# Reshaping an antibody interface against a heavy-metal-associated domain

The starting design is an antibody Fv modelled against a heavy-metal-associated domain-containing protein from Pelistega suis.

Target sequence: MKTVVFNVEGMTCGGCAKSVTRVLTELSGVQSAQVNHSERKAEVVFDETVVTEATLVEAIEDAGFEVIA

Starting design: VH: QVQLVQSGAEVKKPGASVKVSCKASGYNFTNNKIHWVRQAPGQRLEWMGDIHYIAGVTGYNQKFKGRVTITRDTSASTAYMELSSLRSEDTAVYYCARGTGKFLLSWGQGTLVTVSS VL: DIVMTQSPLSLPVTPGEPASISCRSRQSLVNSYGITYLAWYLQKPGQSPQLLIYKVSTRFSGVPDRFSGSGSGTDFTLKISRVEAEDVGVYYCFQGRQTPFTFGGGTKLEIK

Backbone model:
Amino acid sequence: MKTVVFNVEGMTCGGCAKSVTRVLTELSGVQSAQVNHSERKAEVVFDETVVTEATLVEAIEDAGFEVIA
Amino acid sequence: QVQLVQSGAEVKKPGASVKVSCKASGYNFTNNKIHWVRQAPGQRLEWMGDIHYIAGVTGYNQKFKGRVTITRDTSASTAYMELSSLRSEDTAVYYCARGTGKFLLSWGQGTLVTVSS
Amino acid sequence: DIVMTQSPLSLPVTPGEPASISCRSRQSLVNSYGITYLAWYLQKPGQSPQLLIYKVSTRFSGVPDRFSGSGSGTDFTLKISRVEAEDVGVYYCFQGRQTPFTFGGGTKLEIK
Repeated sequence: MKTVVFNVEGMTCGGCAKSVTRVLTELSGVQSAQVNHSERKAEVVFDETVVTEATLVEAIEDAGFEVIA
Repeated sequence: QVQLVQSGAEVKKPGASVKVSCKASGYNFTNNKIHWVRQAPGQRLEWMGDIHYIAGVTGYNQKFKGRVTITRDTSASTAYMELSSLRSEDTAVYYCARGTGKFLLSWGQGTLVTVSS
Repeated sequence: DIVMTQSPLSLPVTPGEPASISCRSRQSLVNSYGITYLAWYLQKPGQSPQLLIYKVSTRFSGVPDRFSGSGSGTDFTLKISRVEAEDVGVYYCFQGRQTPFTFGGGTKLEIK
């Protein structure tokens, strides 16, 4: 298991955070996701043998948000 | 199947404004962006801006220098693009597209806006 | 703005023959996670654009496997293994790496 924290732009409310949480937790290999829209952070615990950071970023982008460095 | 239906063609004079609507049917807009792209006759496609349907956050192409306003009405499943201070070179087909933050996935039918004196 | 340059501008093809379209970006389209924000669109005569391929090589739902994409960084190619009559139209490459998002100038594919 590995933990990553993404900087996520474009989240303005709890509904945005819930949406990001859902798209991440639906992925095989994701154990948990804690998304804080006011801090613009998504903390993801995942099995790095099953899912990659790139796939996590793609899921966030597919929800219409942006991951920044 | 998701359909984006745009408002009808418009003829405008220079200096006027136009507001084009884009209504979704089939799927709602949640968790997606709506992008606006135009195509002048014989020209390439030109991205104008977008809006995150739920968050309401907009991004604009600075080429339009604040003449473009993108909005949405979540209760009506509709996005809007308003272009002000129209010039003859704004004559184009205007498209909305449902997409991610990075790619345009499905497009409306287009709205012809003609600007002529 | 990231300039996208396509070649050729016009591409006459005999049905059943392959076609190849080139796109070059003035800047890299790859982010720090290795994701490349390059897509191909087709605008058939009288129609809206439609997505063919995104992330360089991923075919969009319903796109025939005769369409394939390849390339890296700044240099990209769309290939059609056997051109069919319904493939006529203008092909555009697109970058979603940074705003403003930009399109190539287009390649008009015609049956000769």

Binder residues are marked HC (heavy chain) or LC (light chain), and unmarked residues belong to the target. Numbering is sequential along each chain. All structures are predicted, and each effect comes from comparing computed interfaces rather than from measurement.

The light chain sits along the target helix spanning Glu53 to Ala63. In CDR-L1, LC Tyr33 lies against Phe6, Glu53, Ala54, Val57 and Val67, LC Ile35 rests on the helix, and LC Tyr37 hydrogen-bonds to Glu61. In CDR-L2, LC Lys55 forms a salt bridge with Glu58.

CDR-H3 meets the end of that helix, where HC Thr100 touches Asp62, HC Gly101 bonds to the Glu61 backbone and HC Lys102 pairs with Glu66. In CDR-H2, HC His52 covers Gly64 and Phe65, and the HC Ala55 backbone bonds to Thr12. In CDR-H1, HC Asn31 bonds to Ser19 and HC Lys33 touches Gly64.

This design is the first reference, and only a variant that outperforms the reference replaces it.

## LC Ile35Val

LC Ile35Val scores below the reference. Valine still touches Ala54, Val57 and Glu58, but neighbouring LC Tyr33 loses Ala54. Isoleucine's extra carbon may help seat the loop against the helix.

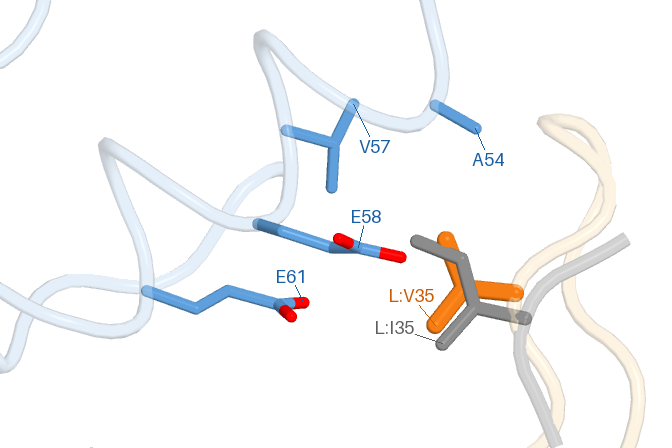
LC Ile35Val, with the old side chain gray, the new one orange, and target Ala54, Val57, Glu58 and Glu61 blue. These views use one predicted model apiece and draw its polar contacts as dashes; only those that persist from model to model count as bonds in the text.

## HC His52Tyr and LC Tyr37Ile

Together, HC His52Tyr and LC Tyr37Ile give a large predicted loss. The original side chains hydrogen-bond to the Ala63 backbone and to Glu61, respectively, whereas the variant cannot be placed reliably. Tyrosine may crowd the histidine's site, and isoleucine has no side-chain donor, but their effects are inseparable here.

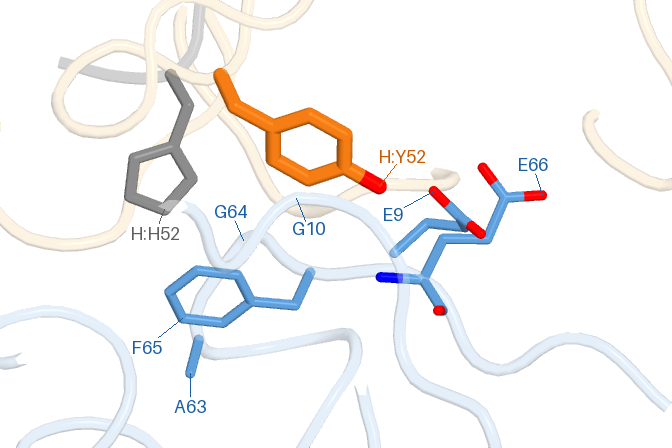
HC His52Tyr with target Ala63, Gly64, Phe65 and Glu66.

## LC Tyr37Phe and LC Lys55Leu

The variant with LC Tyr37Phe and LC Lys55Leu greatly underperforms in silico. Its position on the target is uncertain. The swaps remove the hydroxyl that bonds to Glu61 and the charge that pairs with Glu58, probably leaving these acids facing nonpolar groups.

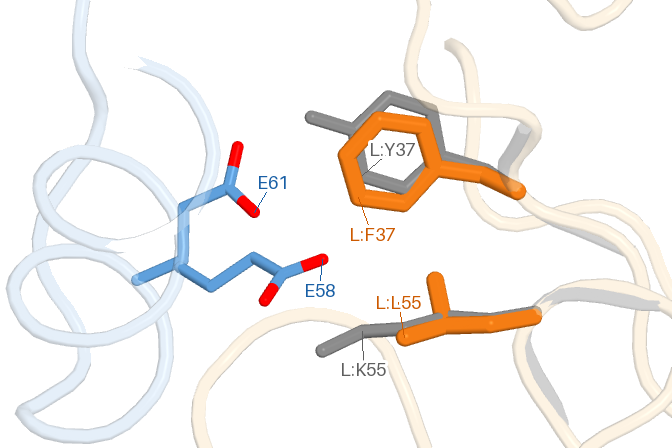
LC Tyr37Phe and LC Lys55Leu, overlaid on the reference pose, with target Glu58 and Glu61.

## LC Tyr37Trp

For LC Tyr37Trp alone, the predicted effect is strongly negative. No dependable arrangement of the complex emerges. Tryptophan is aromatic and can donate a hydrogen bond, but its greater bulk and differently placed donor probably cannot reproduce tyrosine's fit against Glu61.

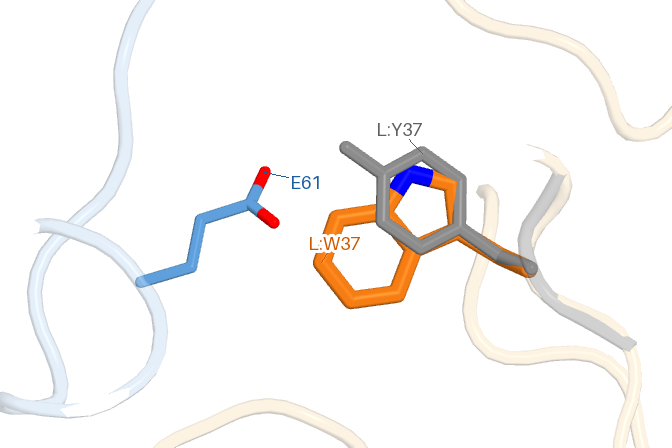
LC Tyr37Trp, overlaid on the reference pose, with target Glu61.

## LC Tyr33Glu and LC Ile35Thr

Combining LC Tyr33Glu with LC Ile35Thr scores far below the reference. The new contacts cannot be trusted, but both original residues cover Ala54 and Val57. Smaller, more polar replacements plausibly suit this patch poorly, and Glu53 may repel the added glutamate.

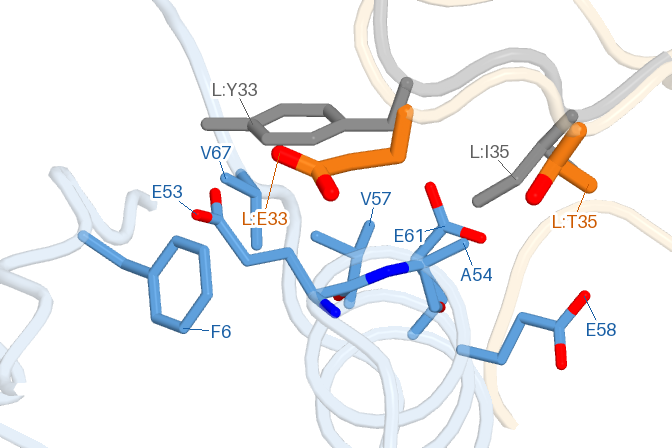
LC Tyr33Glu and LC Ile35Thr on the reference pose, with target Phe6, Glu53, Ala54, Val57 and Glu58.

## HC Ile54Lys and LC Lys55His

With HC Ile54Lys and LC Lys55His, predicted binding is reduced. Where HC Ile54 only grazes Cys16, lysine touches Gly15 and bonds to Ser19. LC His55 stays against Glu58 but lacks the salt bridge. Elsewhere, Asp62 trades contact with HC Thr100 for a bond to the HC Gly101 backbone, and LC Tyr33 loses Ala54. The missing charge pair may outweigh the new bonds, although neither swap is isolated.

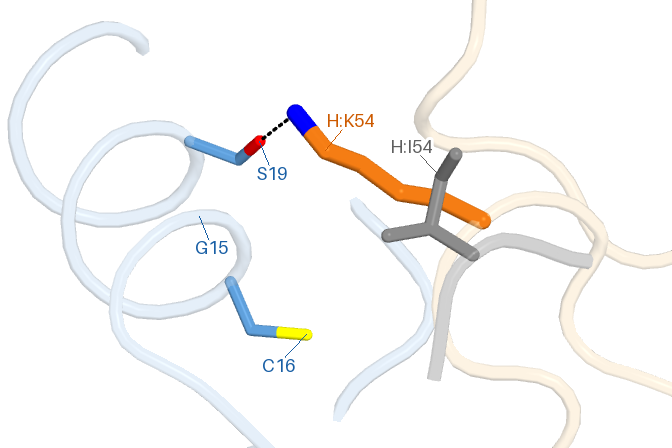
HC Ile54Lys with target Gly15, Cys16 and Ser19.

## HC Val57Ala and LC Lys55Ala

A large predicted loss follows HC Val57Ala and LC Lys55Ala, and the variant has no reliable placement. In the reference, HC Val57 merely brushes Gly10 and Thr12, while LC Lys55 lies against Glu58 and balances its charge. That makes the lysine's removal the likelier cause, without proving it.

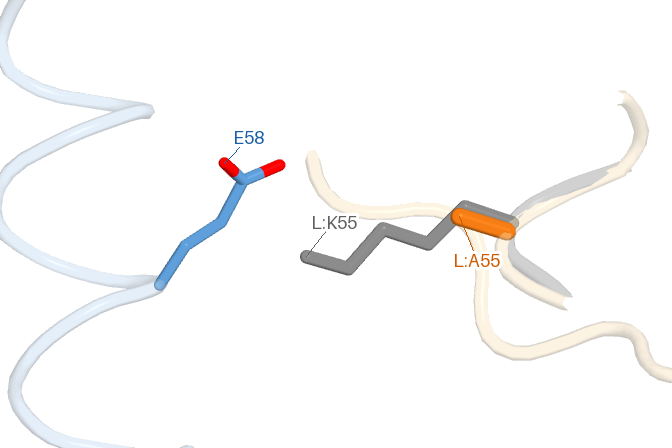
LC Lys55Ala, superimposed on the reference pose, with target Glu58.

## LC Tyr33Asn and LC Tyr37Leu

Pairing LC Tyr33Asn with LC Tyr37Leu sharply reduces predicted binding. The modelled complex is too uncertain to interpret. Asparagine presumably cannot span the patch around Phe6 and Val57 as a ring does, and leucine offers Glu61 no hydroxyl.

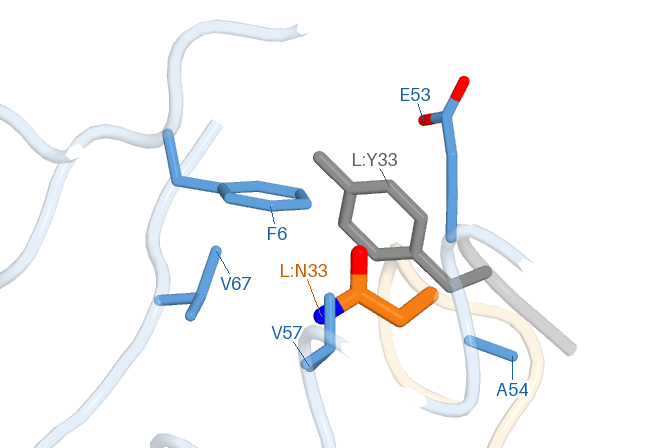
LC Tyr33Asn on the reference pose, with target Phe6, Glu53, Ala54, Val57 and Val67.

## HC Asn31Ser

HC Asn31Ser leaves predicted binding essentially unchanged. The hydrogen bond to Ser19 disappears, and the shorter serine only skims Ala63. That bond seems to contribute little, perhaps because water can replace it. The reference keeps asparagine.

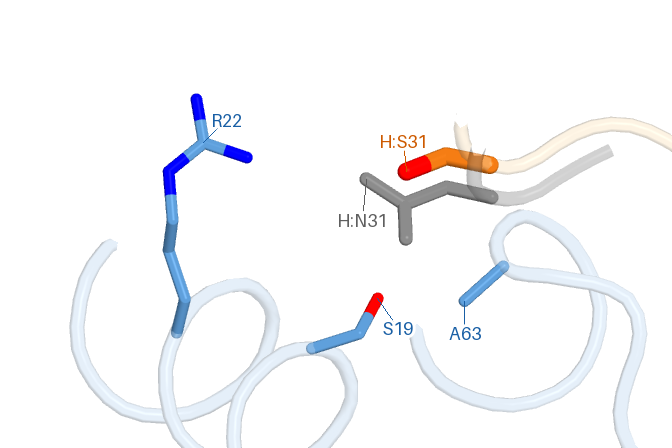
HC Asn31Ser with target Ser19, Arg22 and Ala63.

## HC Lys102Arg

HC Lys102Arg scores about level with the reference and is not kept. Arginine still lies against Glu61, moves its salt bridge there from Glu66, and bonds to the Val67 backbone. HC Lys33 takes over Glu66, HC Val57 settles against Gly10 and Thr12, and LC Tyr33 loses Ala54. The rearrangement appears to be an even trade.

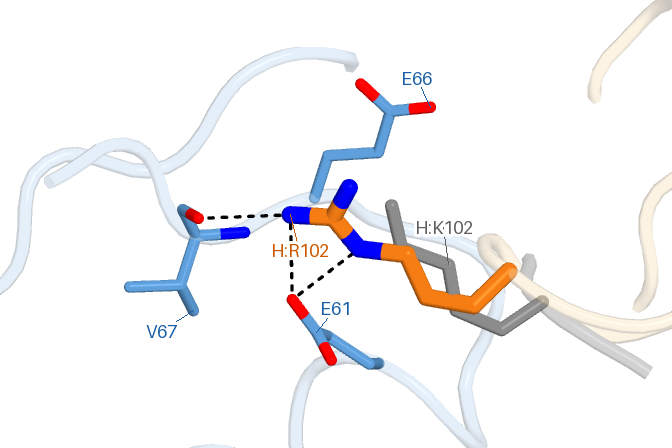
HC Lys102Arg with target Glu61, Glu66 and Val67.

## HC Lys102Asn and LC Asn31Tyr

The predicted effect of HC Lys102Asn with LC Asn31Tyr is negative. HC Asn102 loses the Glu66 salt bridge and scarcely reaches Glu61. In CDR-L1, LC Tyr31 exchanges a marginal Glu61 contact for packing against Ala69.

HC Lys33 again picks up Glu66 and HC Val57 gains Gly10 and Thr12, but LC Tyr33 loses Ala54 and LC Ile35 loses Glu58. Either less positive charge or a disturbed CDR-L1 could be responsible.

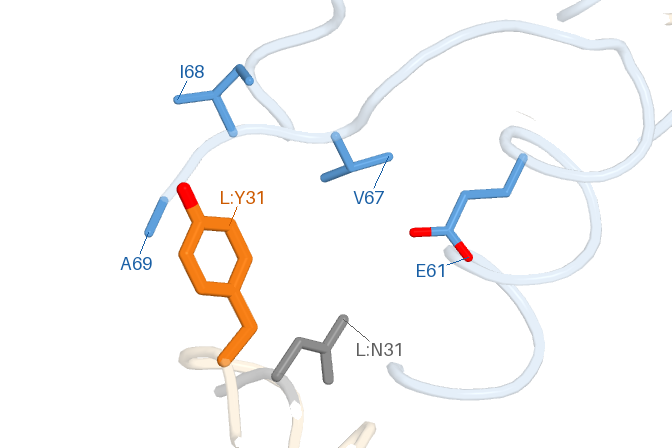
LC Asn31Tyr with target Glu61, Val67, Ile68 and Ala69.

## LC Tyr37Arg

LC Tyr37Arg underperforms in silico. A salt bridge to Glu61 replaces tyrosine's hydrogen bond and packing, while LC Tyr33 loses Phe6 and Glu53, and LC Ile35 loses Val57. Complementary charge apparently does not make up for a looser fit across the loop.

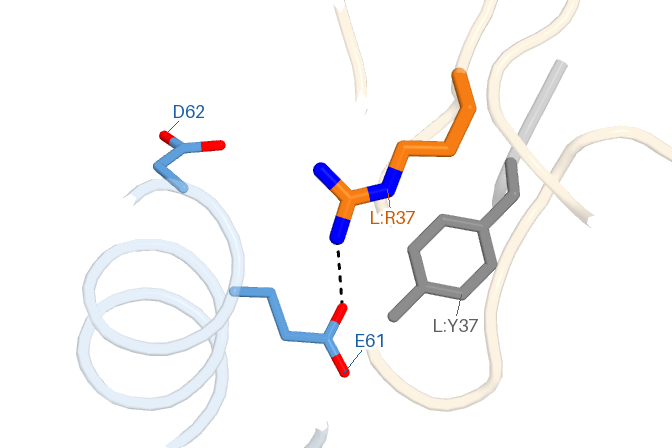
LC Tyr37Arg with target Glu61 and Asp62.

## HC Tyr53Pro and HC Ile54Leu

HC Tyr53Pro and HC Ile54Leu bring a predicted gain, and both enter the reference. Leucine rests against Gly15 and Cys16, on a helix that isoleucine hardly reaches. HC Val57 gains contact with Thr12, although HC Ala55 loses its backbone bond there.

Neither tyrosine nor proline at HC position 53 holds a steady target contact. Proline may reshape CDR-H2, or leucine's branching may simply fit better, so the credit goes to the pair.

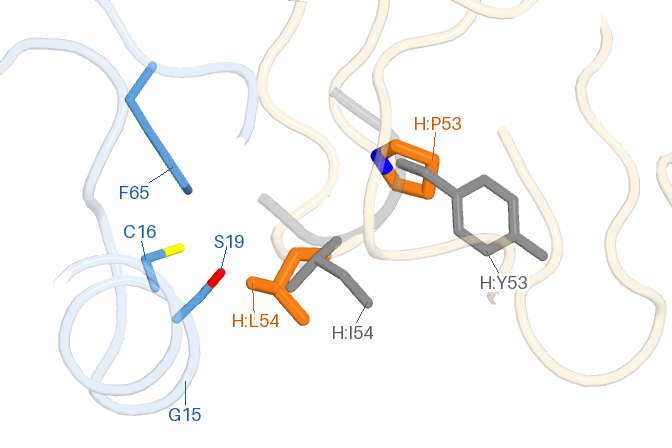
HC Tyr53Pro and HC Ile54Leu with target Gly15, Cys16, Ser19 and Phe65.

## LC Tyr37Glu

LC Tyr37Glu scores far below the new reference. A negative charge now sits close to Glu61 in place of its hydrogen-bond partner, and LC Tyr33 loses Ala54. Repulsion probably adds to the cost of removing the tyrosine.

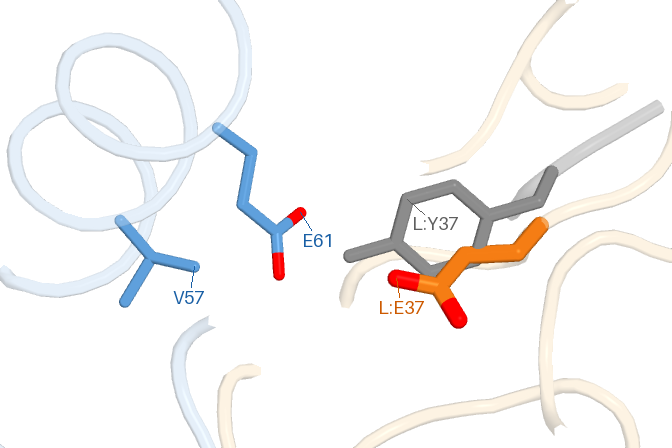
LC Tyr37Glu with target Val57 and Glu61.

## HC Ala55Ser

With HC Ala55Ser, predicted binding is improved, and the swap is carried forward. Alanine in the reference only brushes Thr12, Cys13 and Cys16. Serine sits against Thr12, while HC Val57 gives up that contact. No new hydrogen bond appears, so the benefit may come from a closer fit to this target loop.

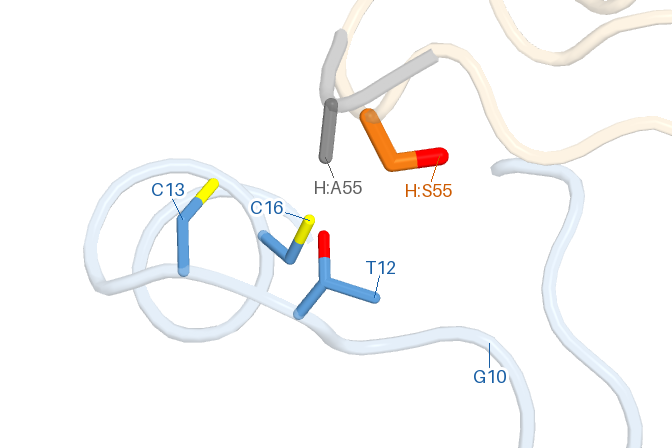
HC Ala55Ser with target Gly10, Thr12, Cys13 and Cys16.

## HC Asn32His and HC Gly101Asn

The variant carrying HC Asn32His and HC Gly101Asn outperforms the reference in silico and replaces it. HC Asn101 keeps glycine's backbone bond to Glu61, nestles against Glu61, Gly64 and Phe65, and adds hydrogen bonds to Glu66 and the Phe65 backbone. In CDR-H1, HC His32 only grazes Asp62, as its predecessor does. The contacts point toward HC Asn101, but no variant separates the swaps.

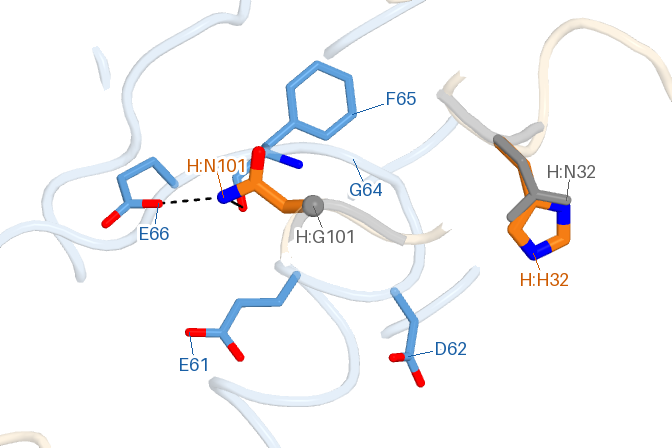
HC Asn32His and HC Gly101Asn with target Glu61, Asp62, Gly64, Phe65 and Glu66.

## HC Ser55Ile and LC Tyr33Lys

HC Ser55Ile with LC Tyr33Lys produces a large predicted loss. Isoleucine contacts Cys16 instead of Thr12. Lysine forms a salt bridge with Glu53 and retains Val57, but gives up the ring's packing against Phe6 and Ala54. HC Asn31 also loses a bond it makes to Arg22 in the reference. Uncovering the nonpolar patch is a plausible cause, though the heavy-chain swap may contribute.

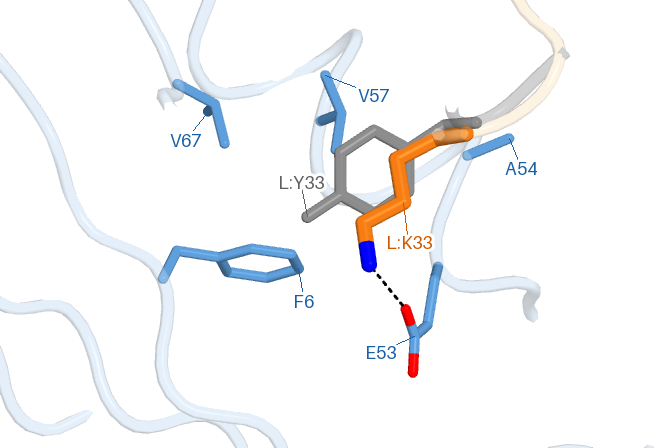
LC Tyr33Lys with target Phe6, Glu53, Ala54, Val57 and Val67.

## The resulting design

The best design carries HC Asn32His, HC Tyr53Pro, HC Ile54Leu, HC Ala55Ser and HC Gly101Asn, with the light chain unchanged. It scores far above the start, and its interface is predicted with confidence.

Final design: VH: QVQLVQSGAEVKKPGASVKVSCKASGYNFTNHKIHWVRQAPGQRLEWMGDIHPLSGVTGYNQKFKGRVTITRDTSASTAYMELSSLRSEDTAVYYCARGTNKFLLSWGQGTLVTVSS VL: DIVMTQSPLSLPVTPGEPASISCRSRQSLVNSYGITYLAWYLQKPGQSPQLLIYKVSTRFSGVPDRFSGSGSGTDFTLKISRVEAEDVGVYYCFQGRQTPFTFGGGTKLEIK

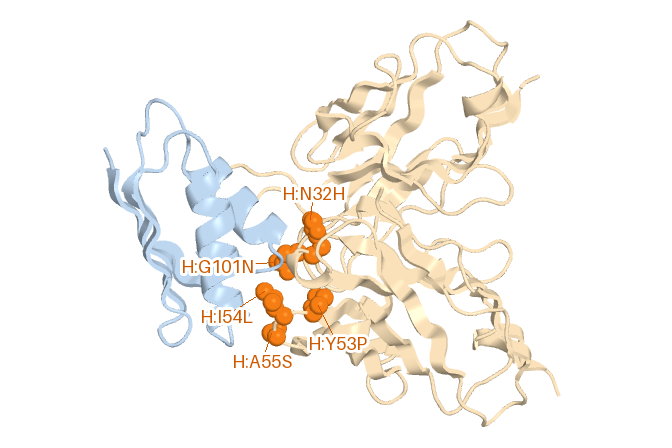
The whole final complex, with the target pale blue, the binder pale orange and the side chains that differ from the start as orange spheres.

## What this target wants from a binder

Along the acidic helix, the predictions favor LC Tyr33 and LC Ile35 covering the patch around Ala54 and Val57, LC Tyr37 offering a ring and hydroxyl to Glu61, and LC Lys55 pairing with Glu58. Single swaps support LC Ile35 and LC Tyr37, while the case for LC Tyr33 and LC Lys55 rests on paired ones.

On the heavy chain, they favor HC Leu54 against Gly15 and Cys16, together with HC Pro53, and the small HC Ser55 beside Thr12. Around Gly64 to Glu66, they favor compact hydrogen-bonding groups: the retained HC His52, and HC Asn101, introduced alongside HC His32. Either lysine or arginine serves at HC position 102, and HC position 31 tolerates serine.

The predictions argue against shrinking the light chain's packing residues, removing positive charge near the glutamates, or placing an acid beside Glu61. They also disfavor trading a well-seated tyrosine for a charged side chain, even one that makes a new salt bridge.